The target is a transcription regulator from Lactobacillaceae.

Target sequence: MSPQEMKNKKLIDIFQAFINLLQVKNSETITITELTQKAGVSRTYYYKHFTTFDDIISEFEMLSIIKYIRQLPNQAKLNFSTLMEHYFQLALSNIDSQLTLLRSGKEQVMIKSFVTTYQYLLQNDMLIKFSKNGRSEDKYWADFIAGAVVNTSLGWLKRGATETPRYMGEKMASFLELN

Starting binder sequence: DMTEEDQKLVGIDLYLEYAAKVGNEAEVDKEEGFDKFIEAYKENPEIFEELLKDYDEETRKFFKELLNQ

The two are predicted to dock like this:
Amino acid sequence: MSPQEMKNKKLIDIFQAFINLLQVKNSETITITELTQKAGVSRTYYYKHFTTFDDIISEFEMLSIIKYIRQLPNQAKLNFSTLMEHYFQLALSNIDSQLTLLRSGKEQVMIKSFVTTYQYLLQNDMLIKFSKNGRSEDKYWADFIAGAVVNTSLGWLKRGATETPRYMGEKMASFLELN
Amino acid sequence: DMTEEDQKLVGIDLYLEYAAKVGNEAEVDKEEGFDKFIEAYKENPEIFEELLKDYDEETRKFFKELLNQ
């Protein structure tokens, strides 16, 4: 395992430990010692990387997007439909953790994490611009699509995710291309 | 007060930070990570002293004393 793979594994492990604890107890009763022991990481690791437990969610989602981008052709940019297809694919692949976060009242954390990840992609010029009026760069745009997409994704998962991630990605793009 | 488990895990974390800083992507086994930390620390103590600036004083003192053995 490379050093980078081992760093990624630590984040994955603490995220999974957090999800597992949320399945059996309230977020407010989870301690750093309990979380880090379950994850097999040090308390020092926690304090160095996170301010709150919710930051673990955001860092895990950022890792997932970064890994996806690194698998793309060199310097490829994402159109919105393809980015959304990936988001819905990740949601489906992680359905147990996604529904656990919903049941734990973490919807707003998921929305904030989406905004952070989307802004990272914009700042690093990784998205194909799809609006000549600068809509995709507007300061409210990320907030608007995060709310819509996260809510739609959770509803889709709750109903059994019967449509494919590709279908859902195309649907999100279709909704947002209103004239 | 660091436990022995935390001391080992932090040593491994320091090695991973060192490997990234020097661009070493060689594979690391979980069990050998602390030994690699000790070897790298002895060879390049100044790099680890810089990395330790981001850690609390108890952690810095522990690893500085470890080097002096």

Every structure and every change in binding described here is a computed prediction, and none has been measured.

Q: With the starting binder as the reference, what do L9Y in its first helix and E27M in a loop do?

A: The variant ranks worse. In the reference, Leu9 rests against the target's Val41 and Ser42, and Glu27 against its Met1. The variant has no reliable placement on the target. Tyrosine may be too bulky at position 9, but the two swaps are not separated here.

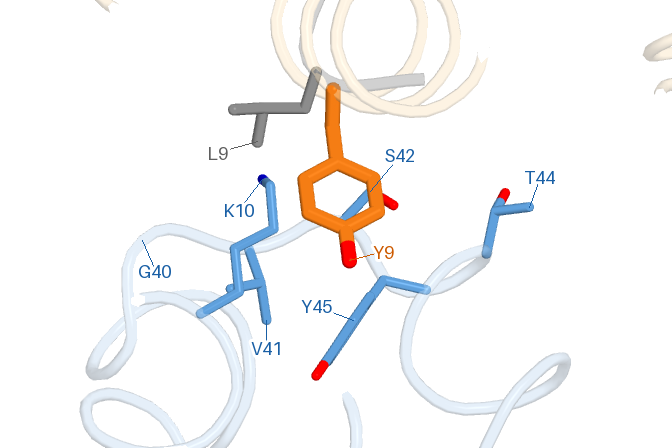
L9Y is laid onto the reference pose near target Val41 and Ser42, with the old side chain gray, the new one orange and target residues blue. Here and below, any dashes link polar atoms that lie close in one sampled model; the description keeps to bonds found in a majority of the models.

Q: What if E27M is paired with its loop neighbour V28I?

A: The ranking is about the same, so the reference stays. Met27 keeps the contact with target Met1 and adds Ser2. Ile28 retains target Met6 and the backbone hydrogen bond to Met1, but loses Pro3. A bond between backbones needs no particular side chain, which may explain the tolerance.

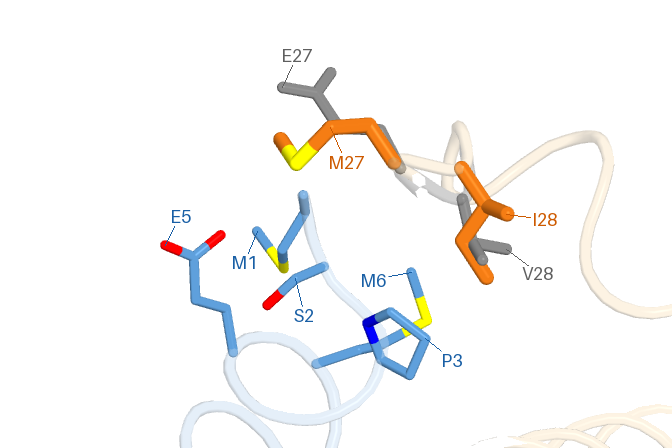
V28I and E27M are shown with target Met1, Ser2, Pro3 and Met6.

Q: How does the binder fare with E25D in a loop and D54P in its third helix?

A: It ranks worse. Glu25 only grazes target Ser2 and Pro3 in the reference, whereas Asp54 forms a salt bridge with target Lys48. Proline removes that charge and can disturb a helix, a plausible cost, though the variant's pose is too uncertain to confirm it.

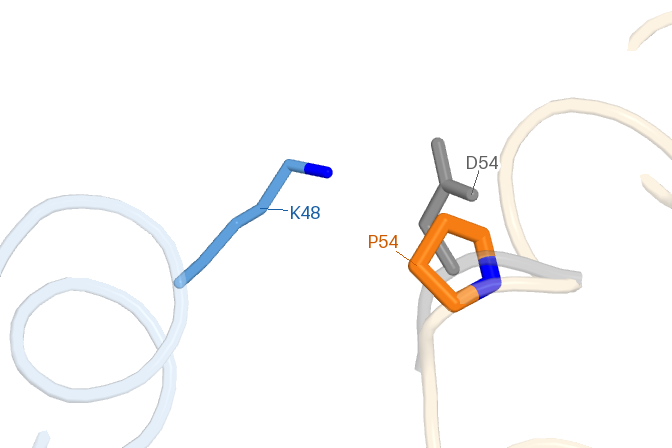
D54P is overlaid on the reference pose beside target Lys48.

Q: What comes of V10S alone, in the first helix?

A: This swap ranks worse. Val10 sits against target Thr44, and with serine no dependable pose emerges. Threonine offers a methyl group for nonpolar contact, which the smaller, polar serine probably covers less well.

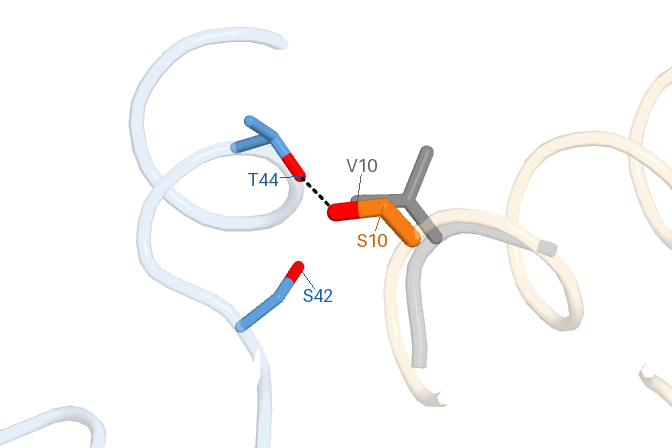
V10S appears with target Ser42 and Thr44.

Q: And V10H, together with the loop swap Y55R?

A: The pair ranks worse too. Val10 and Tyr55 both lean on target Thr44, and Tyr55 also lies along target Lys48. The new contacts cannot be read reliably. Histidine may fit poorly in valine's place, and arginine may be repelled by Lys48.

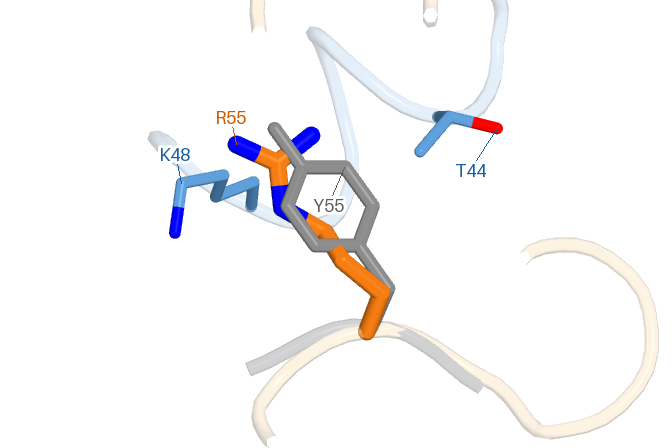
Y55R is set onto the reference pose next to target Thr44 and Lys48.

Q: What does reversing a loop charge with E25K do?

A: It makes the binder rank worse and leaves its placement uncertain. Glu25 hardly meets target Ser2 and Pro3, so direct contacts do not explain this. An added positive charge may be unwelcome near a target surface rich in lysine.

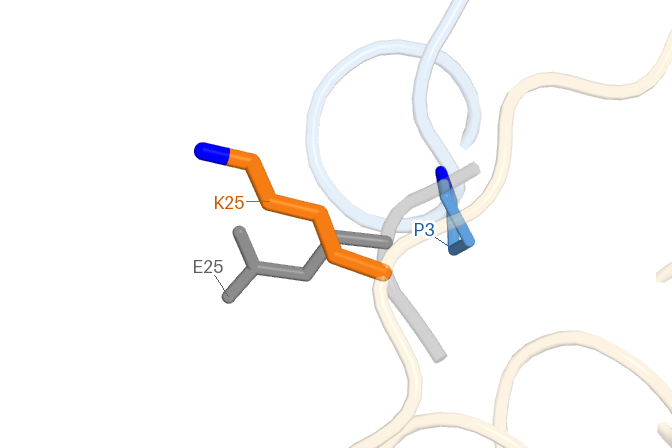
E25K is drawn near target Pro3.

Q: Suppose that position takes E25D, with nothing else changed?

A: The variant ranks about level with the reference and is not carried forward. Asp25 skims target Ser2 and Pro3 as Glu25 does, and keeps the negative charge. This suggests that D54P is the costly member of the earlier pair.

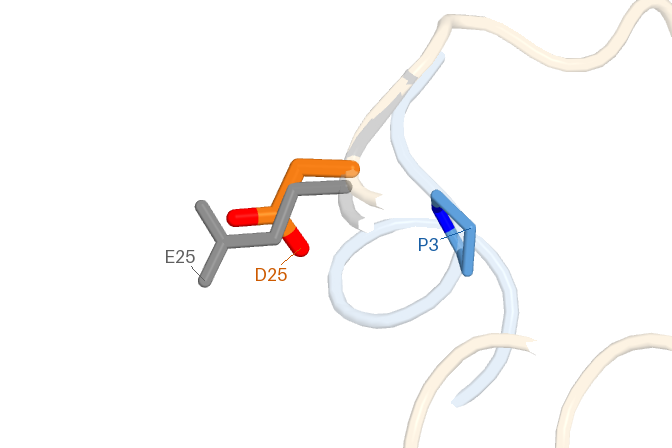
E25D is shown beside target Pro3.

Q: Back in the first helix, where does V10N land?

A: It ranks worse, with no trustworthy pose to replace valine's contact with target Thr44. Serine, histidine and asparagine differ in size but are all more polar than valine. Position 10 therefore seems to prefer a nonpolar side chain, although histidine is tested only in a pair.

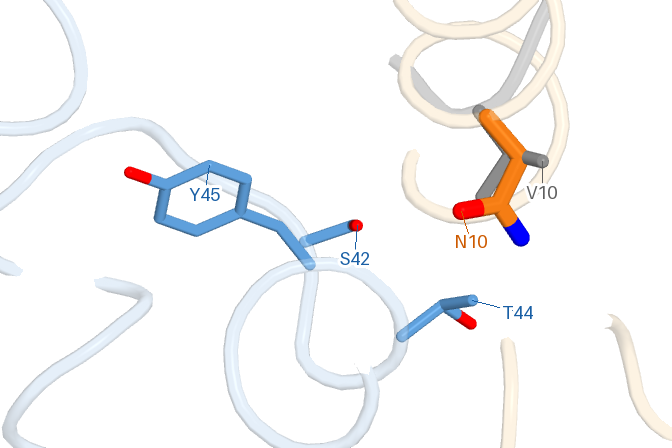
V10N is placed on the reference pose among target Ser42, Thr44 and Tyr45.

Q: What about T3S, near the binder's amino terminus, with L9D?

A: Together they rank worse. Thr3 has only a glancing contact with target Arg43, while Leu9 covers target Val41 and Ser42. The variant cannot be placed with confidence. A short, charged aspartate would poorly replace leucine against a valine, making L9D the likelier cause, though it is not isolated.

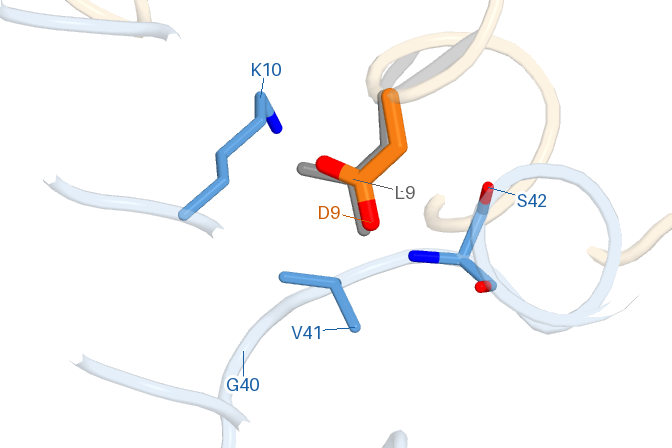
L9D is superimposed on the reference pose near target Lys10, Val41 and Ser42.

Q: How do the adjacent first-helix swaps L16F and E17M compare with the reference?

A: They rank worse, and the pose becomes unreliable. Leu16 nestles among target Pro3, Met6 and Lys7, while Glu17 just brushes target Lys7 and Lys48. A rigid ring may not fit leucine's space, or losing a negative charge near two lysines may matter.

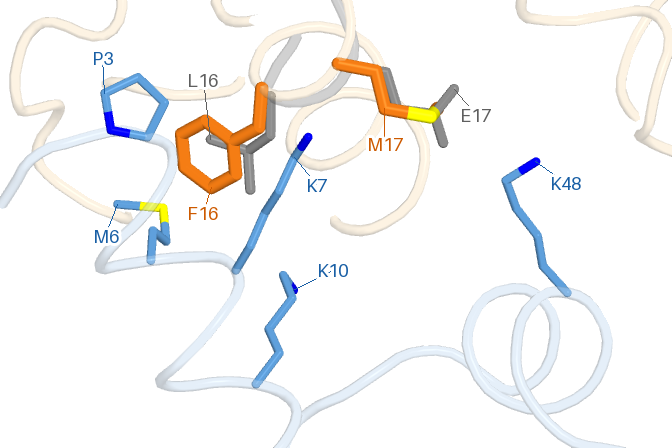
L16F and E17M are laid over the reference pose with target Pro3, Met6, Lys7 and Lys48.

Q: What follows from D1P at the start of the binder and E25Y in the loop?

A: The result ranks worse, with no clear binding arrangement. Asp1 scarcely reaches target Arg43, and Glu25 is similarly marginal at target Ser2 and Pro3, so the contacts offer little explanation. Both swaps remove a negative charge, which could reduce attraction to this positively charged site.

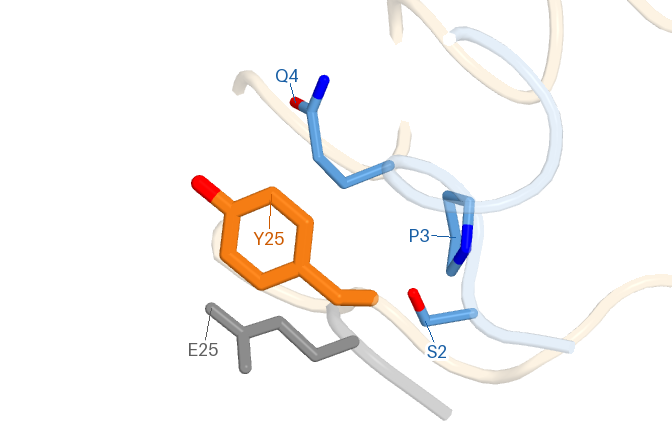
E25Y is overlaid on the reference pose by target Ser2, Pro3 and Gln4.

Q: What happens with A20L, in the first helix?

A: This variant ranks far better and becomes the reference. Ala20 makes only faint contact with target Lys7, whereas Leu20 settles against target Pro3 and Gln4. The longer nonpolar side chain appears to fill space that alanine leaves open, extending the patch that the binder's Leu16 and Ala19 form around that proline.

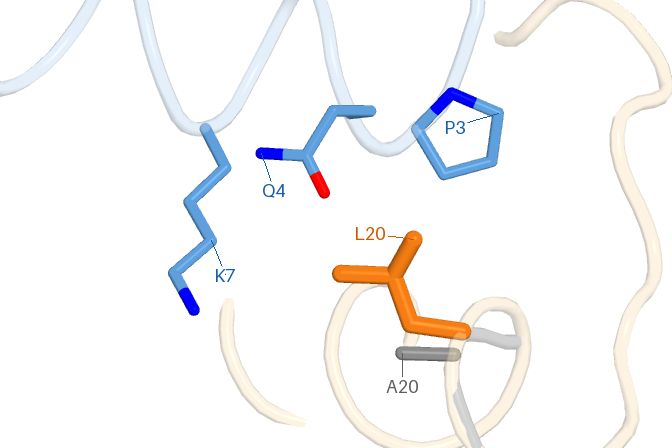
A20L is shown with target Pro3, Gln4 and Lys7.

Q: With Leu20 in place, what do D6Q in the first helix and K30L in a loop bring?

A: They rank far worse. Asp6 contacts target Ser42 and forms a salt bridge with Arg43, but Gln6 barely reaches either. Leu30 sits more firmly on target Met6 than Lys30 does. Elsewhere, Leu16 gains contact with target Lys10, and Glu17 a salt bridge with target Lys48. The losses at position 6 may outweigh these gains, but neither swap is tested alone.

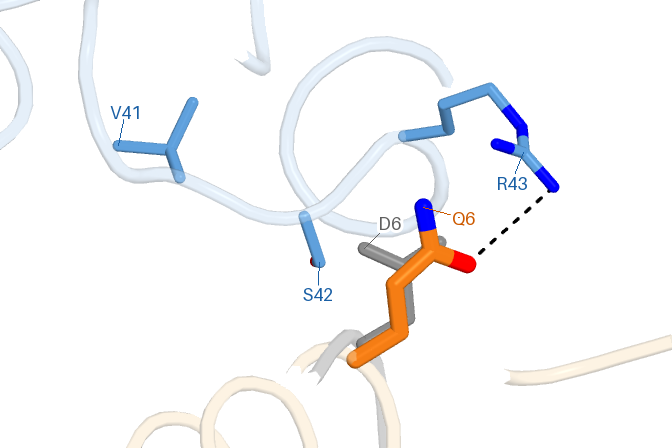
D6Q appears beside target Val41, Ser42 and Arg43.

Q: Where does the binder stand with E17D in the first helix and E25L in the loop?

A: It ranks far worse and has no dependable pose. In the reference, Glu17 only skims target Lys48, and Glu25 target Ser2 and Pro3, too little to explain such a drop. Aspartate is less favorable in a helix and leucine removes a negative charge, so either swap might contribute.

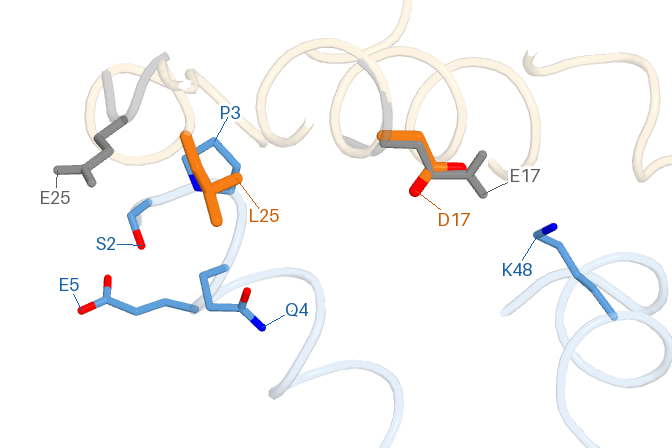
E25L and E17D are set onto the reference pose with target Ser2, Pro3 and Lys48.

Q: And E17P, combined with the loop swap E27N?

A: Again the variant ranks far worse. Glu17 has little contact with target Lys48, and Glu27 rests on target Met1, but their replacements cannot be placed reliably. Proline lacks the backbone hydrogen that a helix uses for bonding, so it may distort the helix carrying most of the interface. A cost from E27N remains possible.

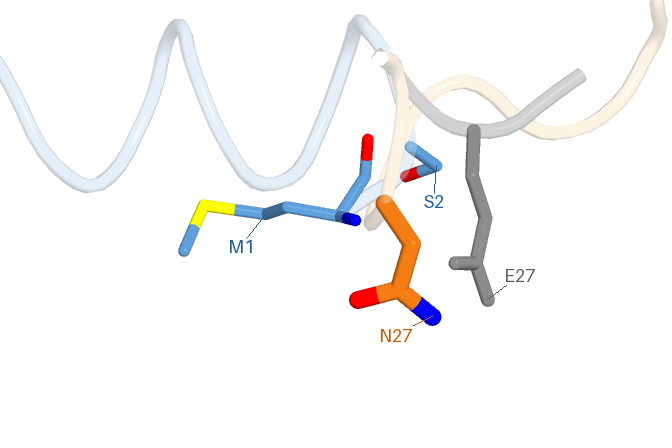
E27N is superimposed on the reference pose near target Met1 and Ser2.

Q: What does T3S do when its partner is I12E, in the first helix?

A: The pair ranks better, and both swaps join A20L in the new reference. Ile12 hardly touches target Met6, while Glu12 lies against it and forms a salt bridge with target Lys10. Glutamate can supply both a short carbon chain for packing and a charged tip for the lysine. Ser3 loses threonine's faint contact with target Arg43, so I12E is the likelier contributor, though no variant isolates it.

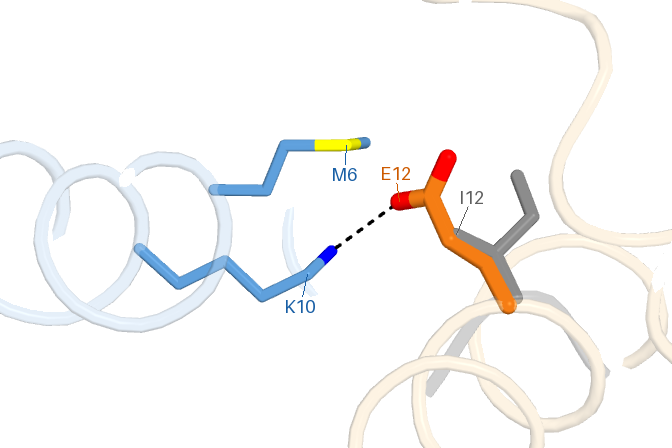
I12E is drawn with target Met6 and Lys10.

Q: How does this reference respond to V28Y in the loop?

A: With tyrosine it ranks worse. Tyr28 keeps the backbone hydrogen bond to target Met1 and the contact with Met6, and adds Pro3. Elsewhere, Asp13 gains a hydrogen bond to target Ser42, and Leu16 meets target Lys7 and Lys10. However, the binder's Asp6, Val10 and Glu12 lose their packing against target Ser42, Thr44 and Met6, respectively. The large ring may alter how the first helix sits, costing more than it adds.

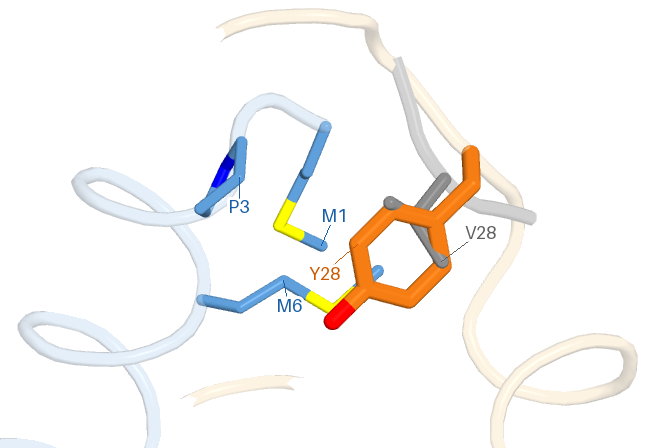
V28Y is shown among target Met1, Pro3 and Met6.

Q: What is the effect of L20E together with E25D?

A: The combination ranks far worse, and the binder shifts on the target. Leu20 covers target Pro3 and Gln4, but Glu20 lies against target Ser42, with a salt bridge to Arg43 and a hydrogen bond to that arginine's backbone. Asp25 loses the light contact with target Ser2 and Pro3. Since E25D alone is neutral in the starting binder, losing the nonpolar Leu20 is the probable cause.

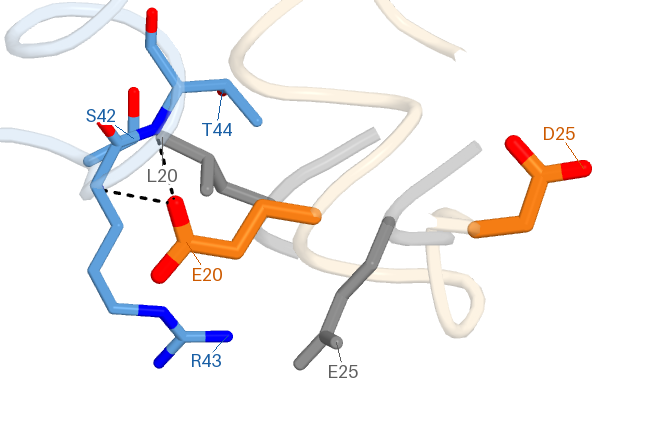
L20E and E25D are shown with the old binder laid onto the new pose, near target Ser42, Arg43 and Thr44.

The best design overall carries T3S, I12E and A20L. It ranks far better than the start, and its interface is predicted with confidence.

Final binder sequence: DMSEEDQKLVGEDLYLEYALKVGNEAEVDKEEGFDKFIEAYKENPEIFEELLKDYDEETRKFFKELLNQ

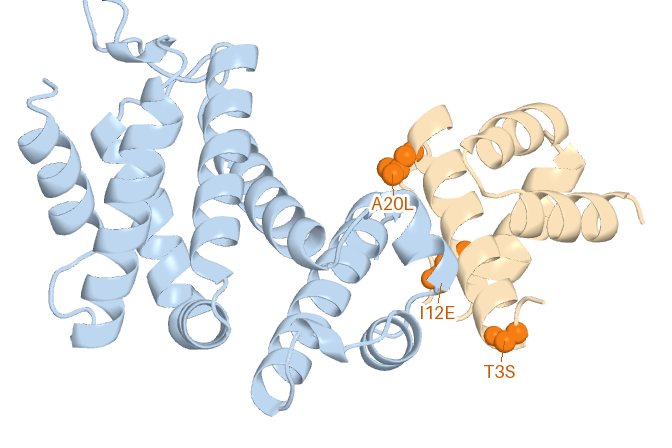
The whole final complex shows the target in pale blue and the binder in pale orange, with side chains that differ from the start as orange spheres.

The predictions favor a binder whose first helix carries most of the interface. Its nonpolar side chains are Leu9 against target Val41 and Ser42, Val10 against target Thr44, and Leu16, Ala19 and Leu20 around target Pro3, with leucine at position 20 the clearest single gain. Acidic residues complement them: Glu12 and Asp13 pair with target Lys10, and Asp6 sits at target Ser42. In the loops, Glu27 and the backbone of Val28 hold target Met1, while Tyr55 covers target Thr44 and Lys48. Valine or isoleucine appears to suit position 28, and an acid position 25.

The predictions disfavor polar residues at binder position 10, lysine at 25 and tyrosine at 28. Less certainly, because the evidence comes from paired swaps, they also argue against acids at 9 or 20, aromatic rings at 9 or 16, losing Asp6 or Tyr55, and proline within a helix.